Target, a stage 0 sporulation protein A homolog from Oscillospiraceae (possibly a single domain of it): MYRIAICDDEKIFNESAQVLLENIALKNGIDISVESYLNADILLNDLENGNKYFDLVLFDIIIGNKNGINIACKIKQNFTDIKFIFMTSYSEYAIDGYEAEPSGFLIKPLNEAKLKRAFLRAFQNYKSQSLIIKENGKSHSINLKSILYVEIYGKTLTFHLKDNKILELTKTLSEIIKLLPKDDFIQCHRSFLVALNEIESITRYQILLSGGMKIPVSKLRYTDVQKALIESAAEKNI

Starting design, a 68-residue minibinder: MSIEEEILDKFLNSLTALNEIVELIEKAIKKYGGAKKELEKIKKKVEEASDKVFDAFQKFRRAMRKAQ

Predicted complex (target, then binder):
């Protein structure tokens, strides 16, 4: 599911933009959710607290004042996986917003054809960062960044995702490991695979995840996980 | 801490302790070669107990997900 926020201080605009996005998504077979924000500080707070996750933000750069651009830059710096489409009523205003390197730039009132192109371009980039799994004639699209860990019990493989969501499949860990980026995921136990960026700490038999969940690590895999975590920490604070 | 979280912590700590017993038995096998066969049998029994506890741990996690 492709998660979209619209951030504009005009409620009627947010409502019309949502309808346009929902129509484009329907015609293209794209599963989306849309949330509207009247205040950029509320959006920033929801992201910083971990209460919300978005793949795409439609953002009015003149929301109230210059504060909108500063907030968008802060979000991009702290949440590098979130893509932006900037919106403005002023065609000449683009230059300062360009430092945020948005995925698109739209003039209000929204042109449906231009919105469609910007939206579909952003979605293609999102799909390129997704794991596609076929099961029983259905295709499942999983954002790689949303995966916390994967668990196998019997024949049931469970993806544990952000926002307390799960996906259950009839697949093996071996099948899934082959599909995942090796630099971002590691098998920590015969029954568990974990995203390295979600590990808060590791002891000899246990991993603490950033959300407070604990999962096991096997003796044989402990050193490999510790090495991978050290390599990951060279790029991040762990 | 919720009761669910406490039970999960107890499961994981118990599994950790069982794994530590297996490690110590492996060290004892290297140190006391004359008891190797008996220590291998004991290690296998501890490993079997660990497997049962791990199965219960996973079953508990699934049951609690359904109760939400």
């Amino acid at each position: 599911m492709y998660r979209i926020a619209i951030c504009d201080d005009e409620k009627i605009f947010n409502e019309s933009a949502q309808v346009l996005l929902e129509n484009i998504a329907l015609k293209n077979g794209i599963d989306i959710s849309v949330e509207s924000y009247l205040n950029a500080d509320i959006l920033l707070n929801d992201l910083e607290n971990g209460n919300k996750y978005f793949d795409l933000v439609l953002f009015d750069i003149i929301i109230g004042n210059k504060n909108g651009i500063n907030i968008a830059c802060k979000i991009k710096q702290n949440f590098t996986d979130i893509k932006f489409i900037f919106m403005t009523s002023y065609s000449e205003y683009a230059i300062d917003g360009y430092e945020a390197e948005p995925s698109g730039f739209l003039i209000k009132p929204l042109n449906e054809a231009k919105l469609k192109r910007a939206f579909l371009r952003a979605f293609q980039n999102y799909k390129s960062q997704s794991l596609i799994i076929k099961e029983n004639g259905k295709s499942h699209s999983i954002n790689l960044k949303s995966i916390l860990y994967v668990e196998i019990y019997g024949k049931t493989l469970t993806f544990h995702l952000k926002d307390n969501k799960i996906l259950e499949l009839t697949k093996t860990l071996s099948e899934i490991i082959k599909l995942l980026p090796k630099d971002d995921f590691i098998q920590c136990h015969r029954s568990f695979l974990v995203a390295l960026n979600e590990i808060e700490s590791i002891t000899r038999y246990q991993i603490l995840l950033s959300g407070g969940m604990k999962i096991p690590v096997s003796k044989l895999r402990y050193t490999d996980v510790q090495k991978a975590l050290i390599e990951s920490a060279a790029e991040k604070n762990i | 801490m919720s009761i669910e979280e406490e039970i999960l912590d107890k499961f994981l700590n118990s599994l950790t302790a069982l794994n530590e017993i297996v490690e110590l038995i492996e060290k004892a096998i290297k140190k006391y070669g004359g008891a190797k066969k008996e220590l291998e049998k004991i290690k296998k029994k501890v490993e079997e107990a660990s497997d049962k506890v791990f199965d219960a741990f996973q079953k508990f996690r699934r049951a609690m997900r359904k109760a939400q």

The site consisted mostly of strands and loops. The binder's first helix lay along the target's Arg204, Tyr205, Gln206, Lys214, Pro216 and Lys219. Its second helix covered His189 through Phe192 and a polar patch formed by Tyr149, Glu151, Tyr153 and Glu168. Below, residues numbered up to 68 are the binder's, and higher numbers are the target's. Every structure and outcome was a model's prediction, with nothing measured in a lab. Each variant was built on the incumbent, the best design at that point, and compared with it.

L12I and R65K were made together. Leu12 had rested against Lys214 and Pro216, with a backbone hydrogen bond to Gln206, while Arg65 had touched Ile166 and formed a salt bridge with Glu168. With the pair introduced, the predicted complex was far weaker, and the binder could not be placed reliably. Isoleucine branches closer to the backbone and lysine has less reach, so either conservative change could have spoiled the fit.

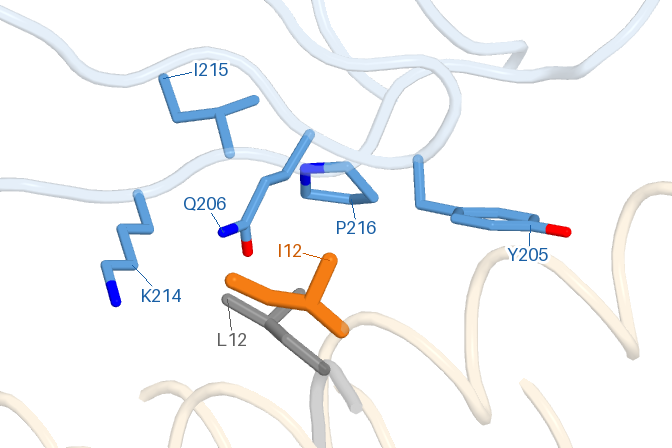
L12I near Gln206, Lys214 and Pro216, with the old side chain in gray, the new one in orange and target residues in blue. Each close-up shows one of several predicted models, with close polar atoms joined by dashes; the text goes by what most predictions agree on, which may be fewer bonds.

E26Q removed the charge from a glutamate that had paired with Lys219. The model said this left the interface about as strong, and the incumbent stayed. Gln26 hydrogen-bonded to the same lysine, suggesting that a neutral polar partner sufficed there.

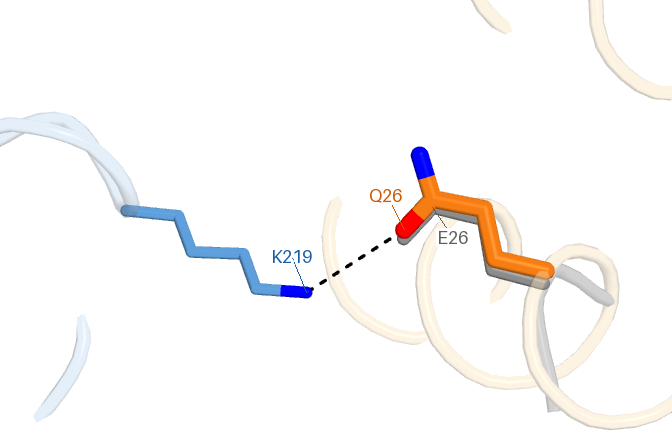
E26Q beside Lys219.

T16F and N19V changed two residues lying against Tyr205, with Thr16 also hydrogen-bonded to Gln206. The variant's predicted binding was judged far worse than the incumbent's, and its pose was uncertain. Phenylalanine added bulk and could not keep the threonine's hydrogen bond, a plausible cause that this pair alone could not establish.

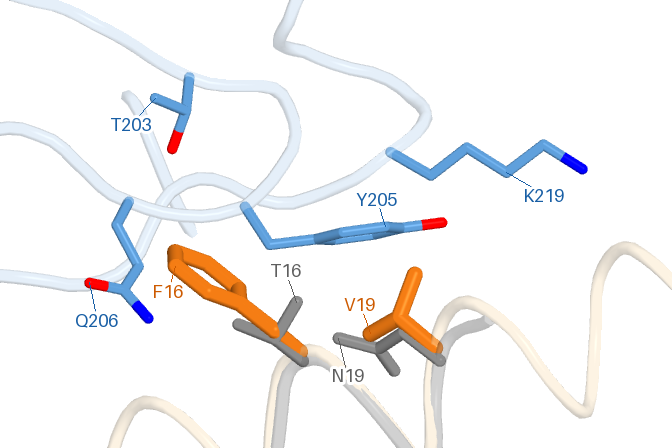
T16F and N19V near Tyr205 and Gln206, laid onto the earlier design's pose.

Q58Y replaced a glutamine that had hydrogen-bonded to Glu151 and the backbone of Ile152 while leaning on Tyr153. The modelled complex came out weaker, with no dependable placement. A rigid ring probably could not reproduce the bonds of an amide, which both donates and accepts.

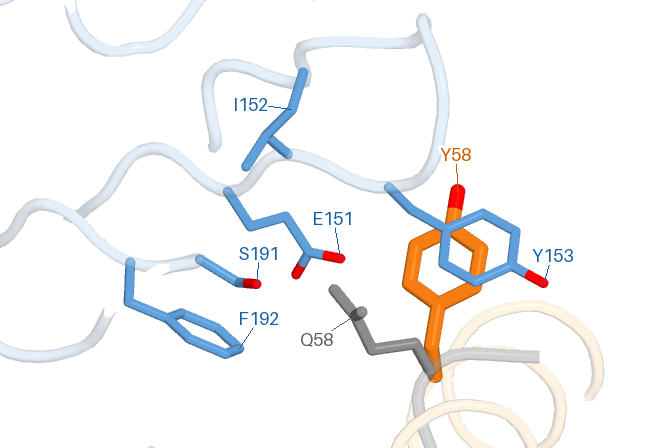
Q58Y near Glu151, Ile152 and Tyr153.

F54Y was paired with R61H. Phe54 had sat against His189, Ser191 and Phe192, and Arg61 had made a hydrogen bond to Tyr149 and a salt bridge to Glu151. The model said the pair weakened the interface greatly, and it settled on no pose. The added hydroxyl may have been hard to bury, or the shorter, mostly neutral histidine may have failed to hold Glu151.

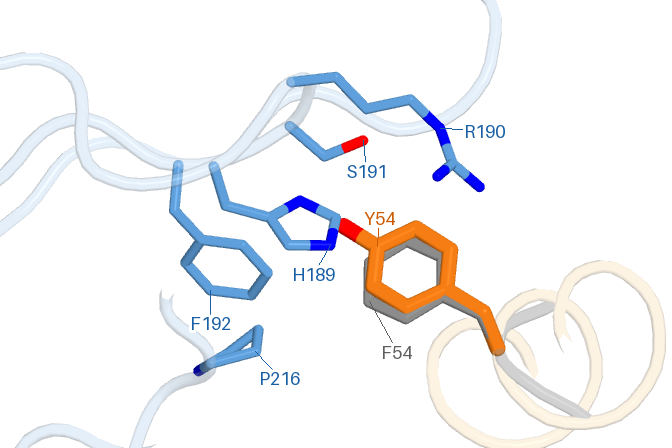
F54Y near His189, Ser191 and Phe192, laid onto the earlier design's pose.

E23Y altered a glutamate that had formed a salt bridge with Arg204, hydrogen-bonded to Tyr205 and touched Lys219. Its predicted binding was judged worse, and the binder's position became unclear. An acid likely suited the space between those basic target residues better than a neutral ring.

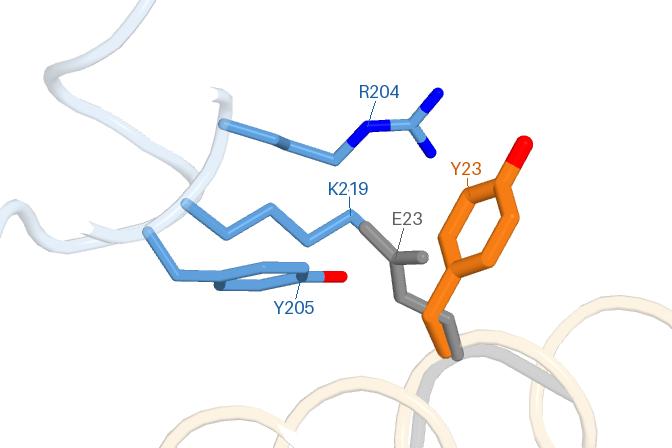
E23Y among Arg204, Tyr205 and Lys219.

L12F and T16W put aromatic rings in place of the leucine against Lys214 and Pro216 and the threonine against Tyr205 and Gln206. With both introduced, the computed complex was much weaker and lacked a trustworthy arrangement. Large rings a helical turn apart may have pushed the first helix away from Gln206.

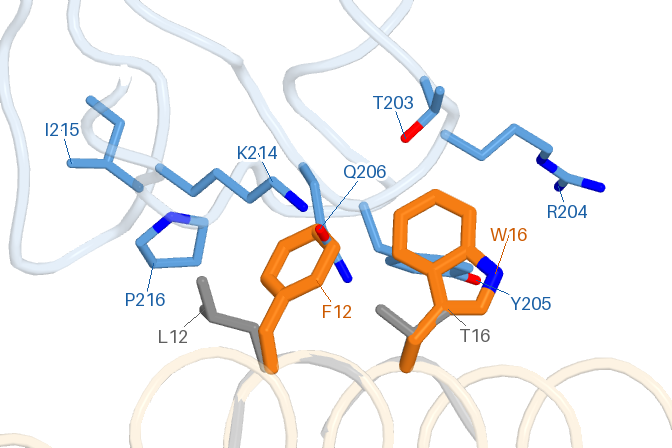
L12F and T16W near Tyr205, Gln206 and Pro216, laid onto the earlier design's pose.

K59L and R61E changed a lysine resting on Tyr153 and the arginine bound to Tyr149 and Glu151. The model predicted a greatly weakened interface and could not dock the binder convincingly. An acid facing Glu151 would be expected to repel it, although the leucine's share was unknown.

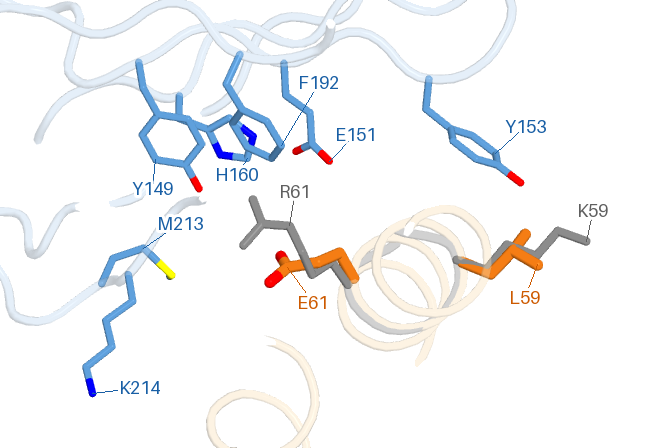
K59L and R61E near Tyr149, Glu151 and Tyr153, laid onto the earlier design's pose.

I42A and R61K combined a position without steady target contact and that same arginine. Predicted binding was judged far worse, again without a reliable pose. Lysine kept the charge but perhaps could not span Tyr149 and Glu151 as arginine's broad tip had. Shrinking Ile42 might also have loosened the binder's own fold.

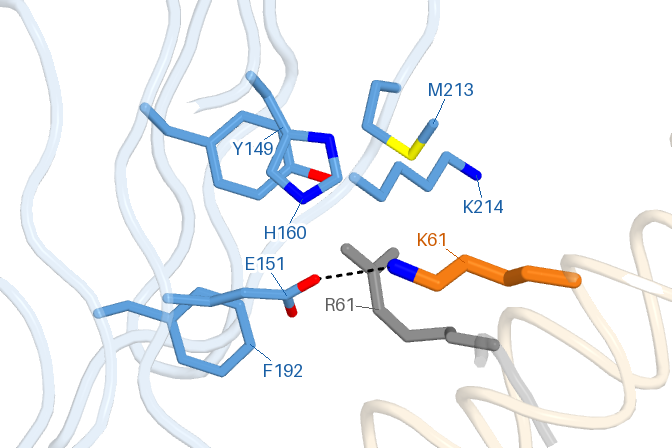
R61K near Tyr149 and Glu151.

D51N and F54H replaced an aspartate paired with Arg190 and the phenylalanine against His189, Ser191 and Phe192. The modelled complex was weaker, and its geometry was left unresolved. Histidine may have been too polar for the spot, though the effect of neutralizing Asp51 could not be separated.

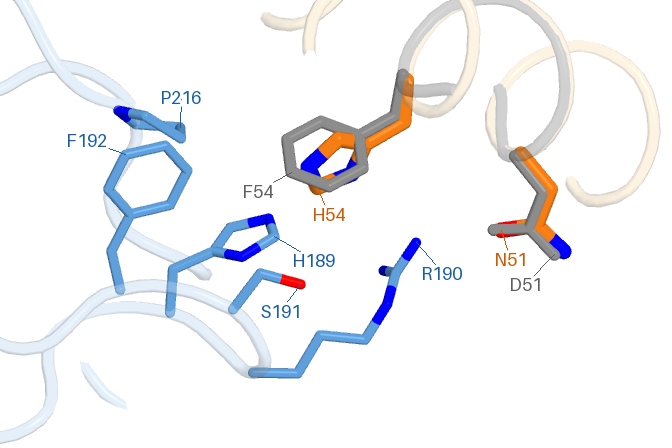
D51N and F54H near His189, Arg190 and Phe192, laid onto the earlier design's pose.

L15Y changed a leucine that had made no consistent contact with the target. The model said it strengthened the interface, and the variant became the incumbent. Tyr15 hydrogen-bonded to His189, while Glu20 gained contact with Tyr205 and Arg61 settled more closely against Tyr149. The longer side chain apparently reached target surface that leucine had left unused.

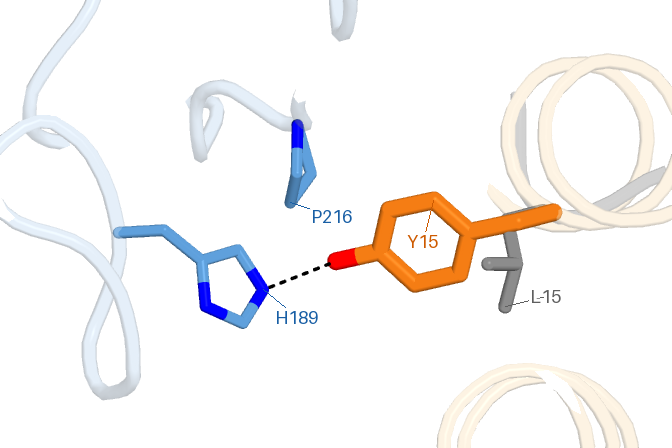
L15Y near His189 and Pro216.

E48K and S50D changed two second-helix residues, neither in steady contact with the target. Predicted binding was judged better, and both were carried forward. The new residues stayed clear of the target too. Tyr15, however, traded its bond to His189 for one to the backbone of Val217 and came to lie against Tyr205 and Pro216, while Phe54 left Ser191. Any effect was presumably indirect, and the contacts did not explain how it arose.

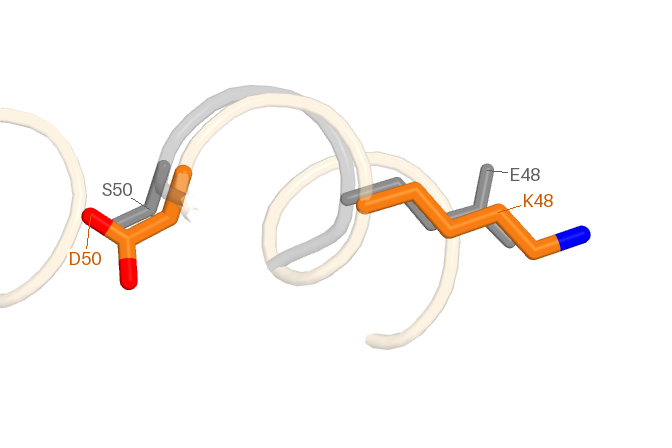
E48K and S50D, with no target residue close enough to be drawn.

D55M and Q58D replaced an aspartate hydrogen-bonded to Tyr153 and the glutamine bonded to Glu151 and Ile152. With these introduced, the predicted complex was far weaker and no pose was credible. Methionine could not stand in as a polar partner, and Asp58 would have brought a short, like-charged side chain toward Glu151. Either could have contributed.

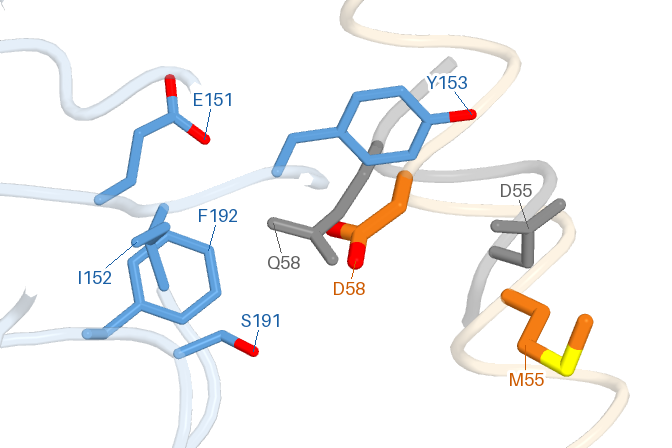
D55M and Q58D near Glu151, Ile152 and Tyr153.

Q58H on its own changed the glutamine linking Glu151, Ile152 and Tyr153. The model said it weakened the interface sharply. His58 still hydrogen-bonded to Glu151 and touched Tyr153, but the bond to the Ile152 backbone was gone. Together with the tyrosine and aspartate results, this suggested that the position depended on glutamine's particular length and bonding pattern.

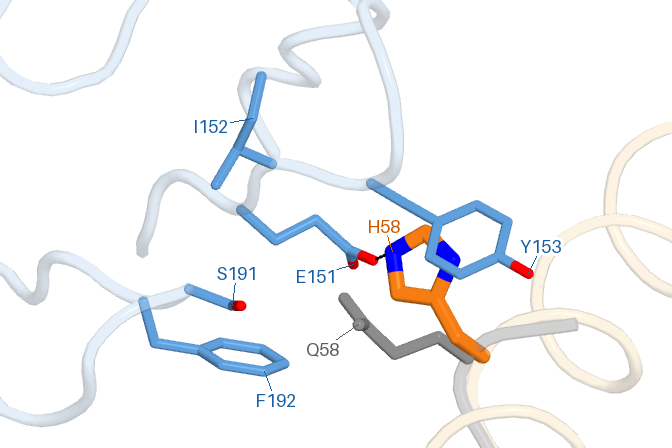
Q58H near Glu151, Ile152 and Tyr153.

D51Y and F54I came together. By then Asp51 only grazed Arg190, and Phe54 lay against His189, Phe192 and Pro216. The variant's computed binding was judged better, making it the incumbent. Tyr51 rested against Arg190, Ile54 kept His189 and Pro216, and Gln58 picked up Phe192. Tyr15 drew closer to Val217, while Glu20 slipped from Tyr205, Phe57 left Pro216 and Arg65 lost a salt bridge to Glu151. A ring can lie favorably along an arginine, and isoleucine kept position 54 nonpolar, but neither substitution could be credited alone.

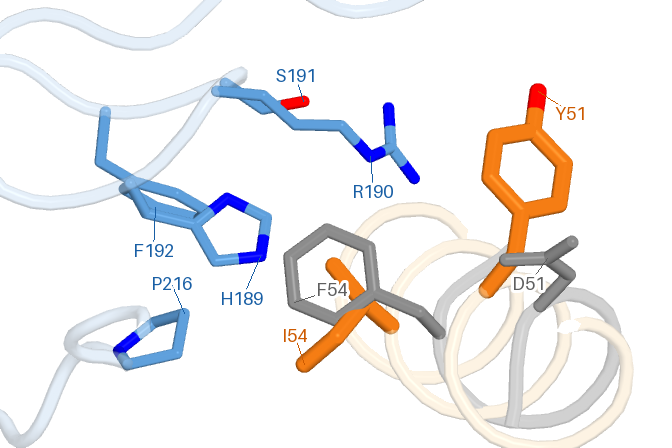
D51Y and F54I near His189, Arg190 and Pro216.

E20W and I54R changed a glutamate that only brushed Tyr205 and the isoleucine against His189 and Pro216. The modelled complex became far weaker, with no reliable placement. Burying a positive charge close to Arg190 was a likely cost, consistent with position 54 preferring nonpolar residues, though the tryptophan could also have interfered.

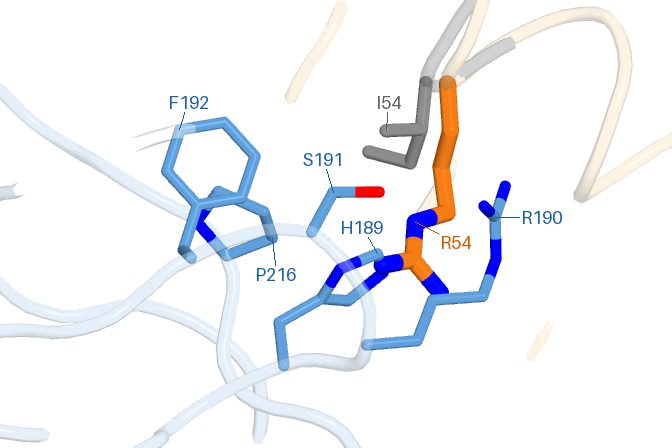
I54R near His189, Arg190 and Pro216, laid onto the earlier design's pose.

N19V was tried alone, replacing the asparagine against Tyr205. The model said it strengthened the interface, and it was kept. Val19 touched both Tyr205 and Lys219. Thr16 moved from Tyr205 to Arg204, hydrogen-bonding to its backbone, and Tyr15 lost contact with His189 and Tyr205. A small hydrophobic group probably suited the tyrosine ring and the lysine's carbon chain. This pointed to T16F as the trouble in the earlier pair, although the rest of the binder had changed since.

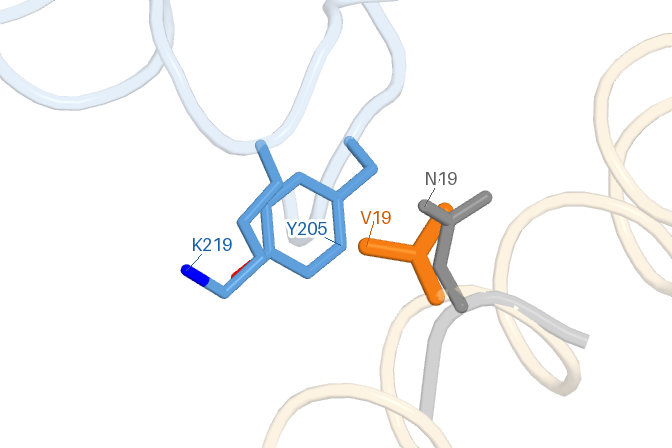
N19V beside Tyr205 and Lys219.

L12W and F57Q replaced the leucine against Gln206, Lys214 and Pro216 and a phenylalanine touching Phe192. Predicted binding was judged far worse. Trp12 kept those neighbors and added Ile215, and small gains appeared elsewhere, but Gln57 made no steady contact. The Asp9 salt bridge to Lys214 and the Asn13 hydrogen bond to Gln206 also disappeared. The tryptophan may have displaced the first helix, or the loss of the Phe57 ring may have mattered more.

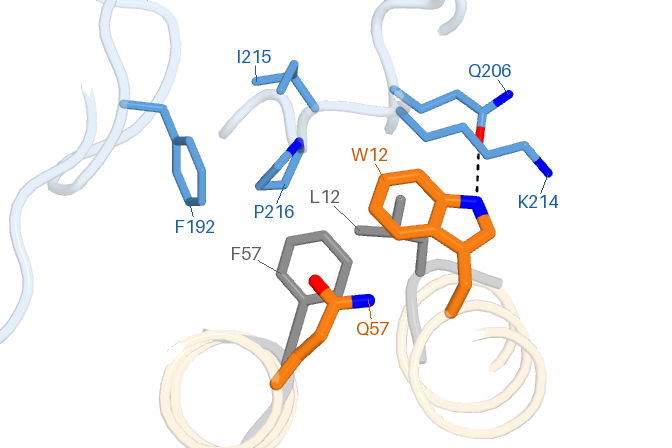
L12W and F57Q near Phe192, Gln206, Lys214 and Pro216.

The best design overall carried L15Y, N19V, E48K, S50D, D51Y and F54I. It had a confidently modelled interface and was predicted to bind far better than the starting design.

Its sequence: MSIEEEILDKFLNSYTALVEIVELIEKAIKKYGGAKKELEKIKKKVEKADYKVIDAFQKFRRAMRKAQ

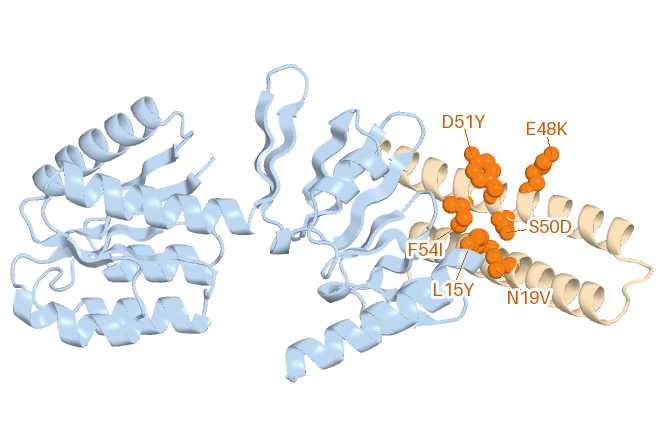
The final complex, with the target in pale blue, the binder in pale orange and side chains that differ from the start as orange spheres.

On the first helix, the predictions favored tyrosine at 15 to reach Pro216 and Val217, a small hydrophobe at 19 against Tyr205 and Lys219, and glutamate at 23 facing Arg204. Position 26 accepted glutamate or glutamine. Leu12 and Thr16, which held Gln206, were best left alone, though they were only changed in paired substitutions.

On the second helix, the predictions favored glutamine at 58 for Glu151 and the Ile152 backbone, arginine at 61 for Tyr149 and Glu151, and a nonpolar residue at 54, with Ile54 doing well alongside Tyr51. Asp55, Phe57, Arg62 and Arg65 completed that face, and Lys48 with Asp50 appeared to help indirectly. They argued against large rings at 12 and 16, a ring at 23 or 58, polar or charged groups at 54, and acids facing Glu151, with the firmest evidence at 23 and 58, where single substitutions were tested.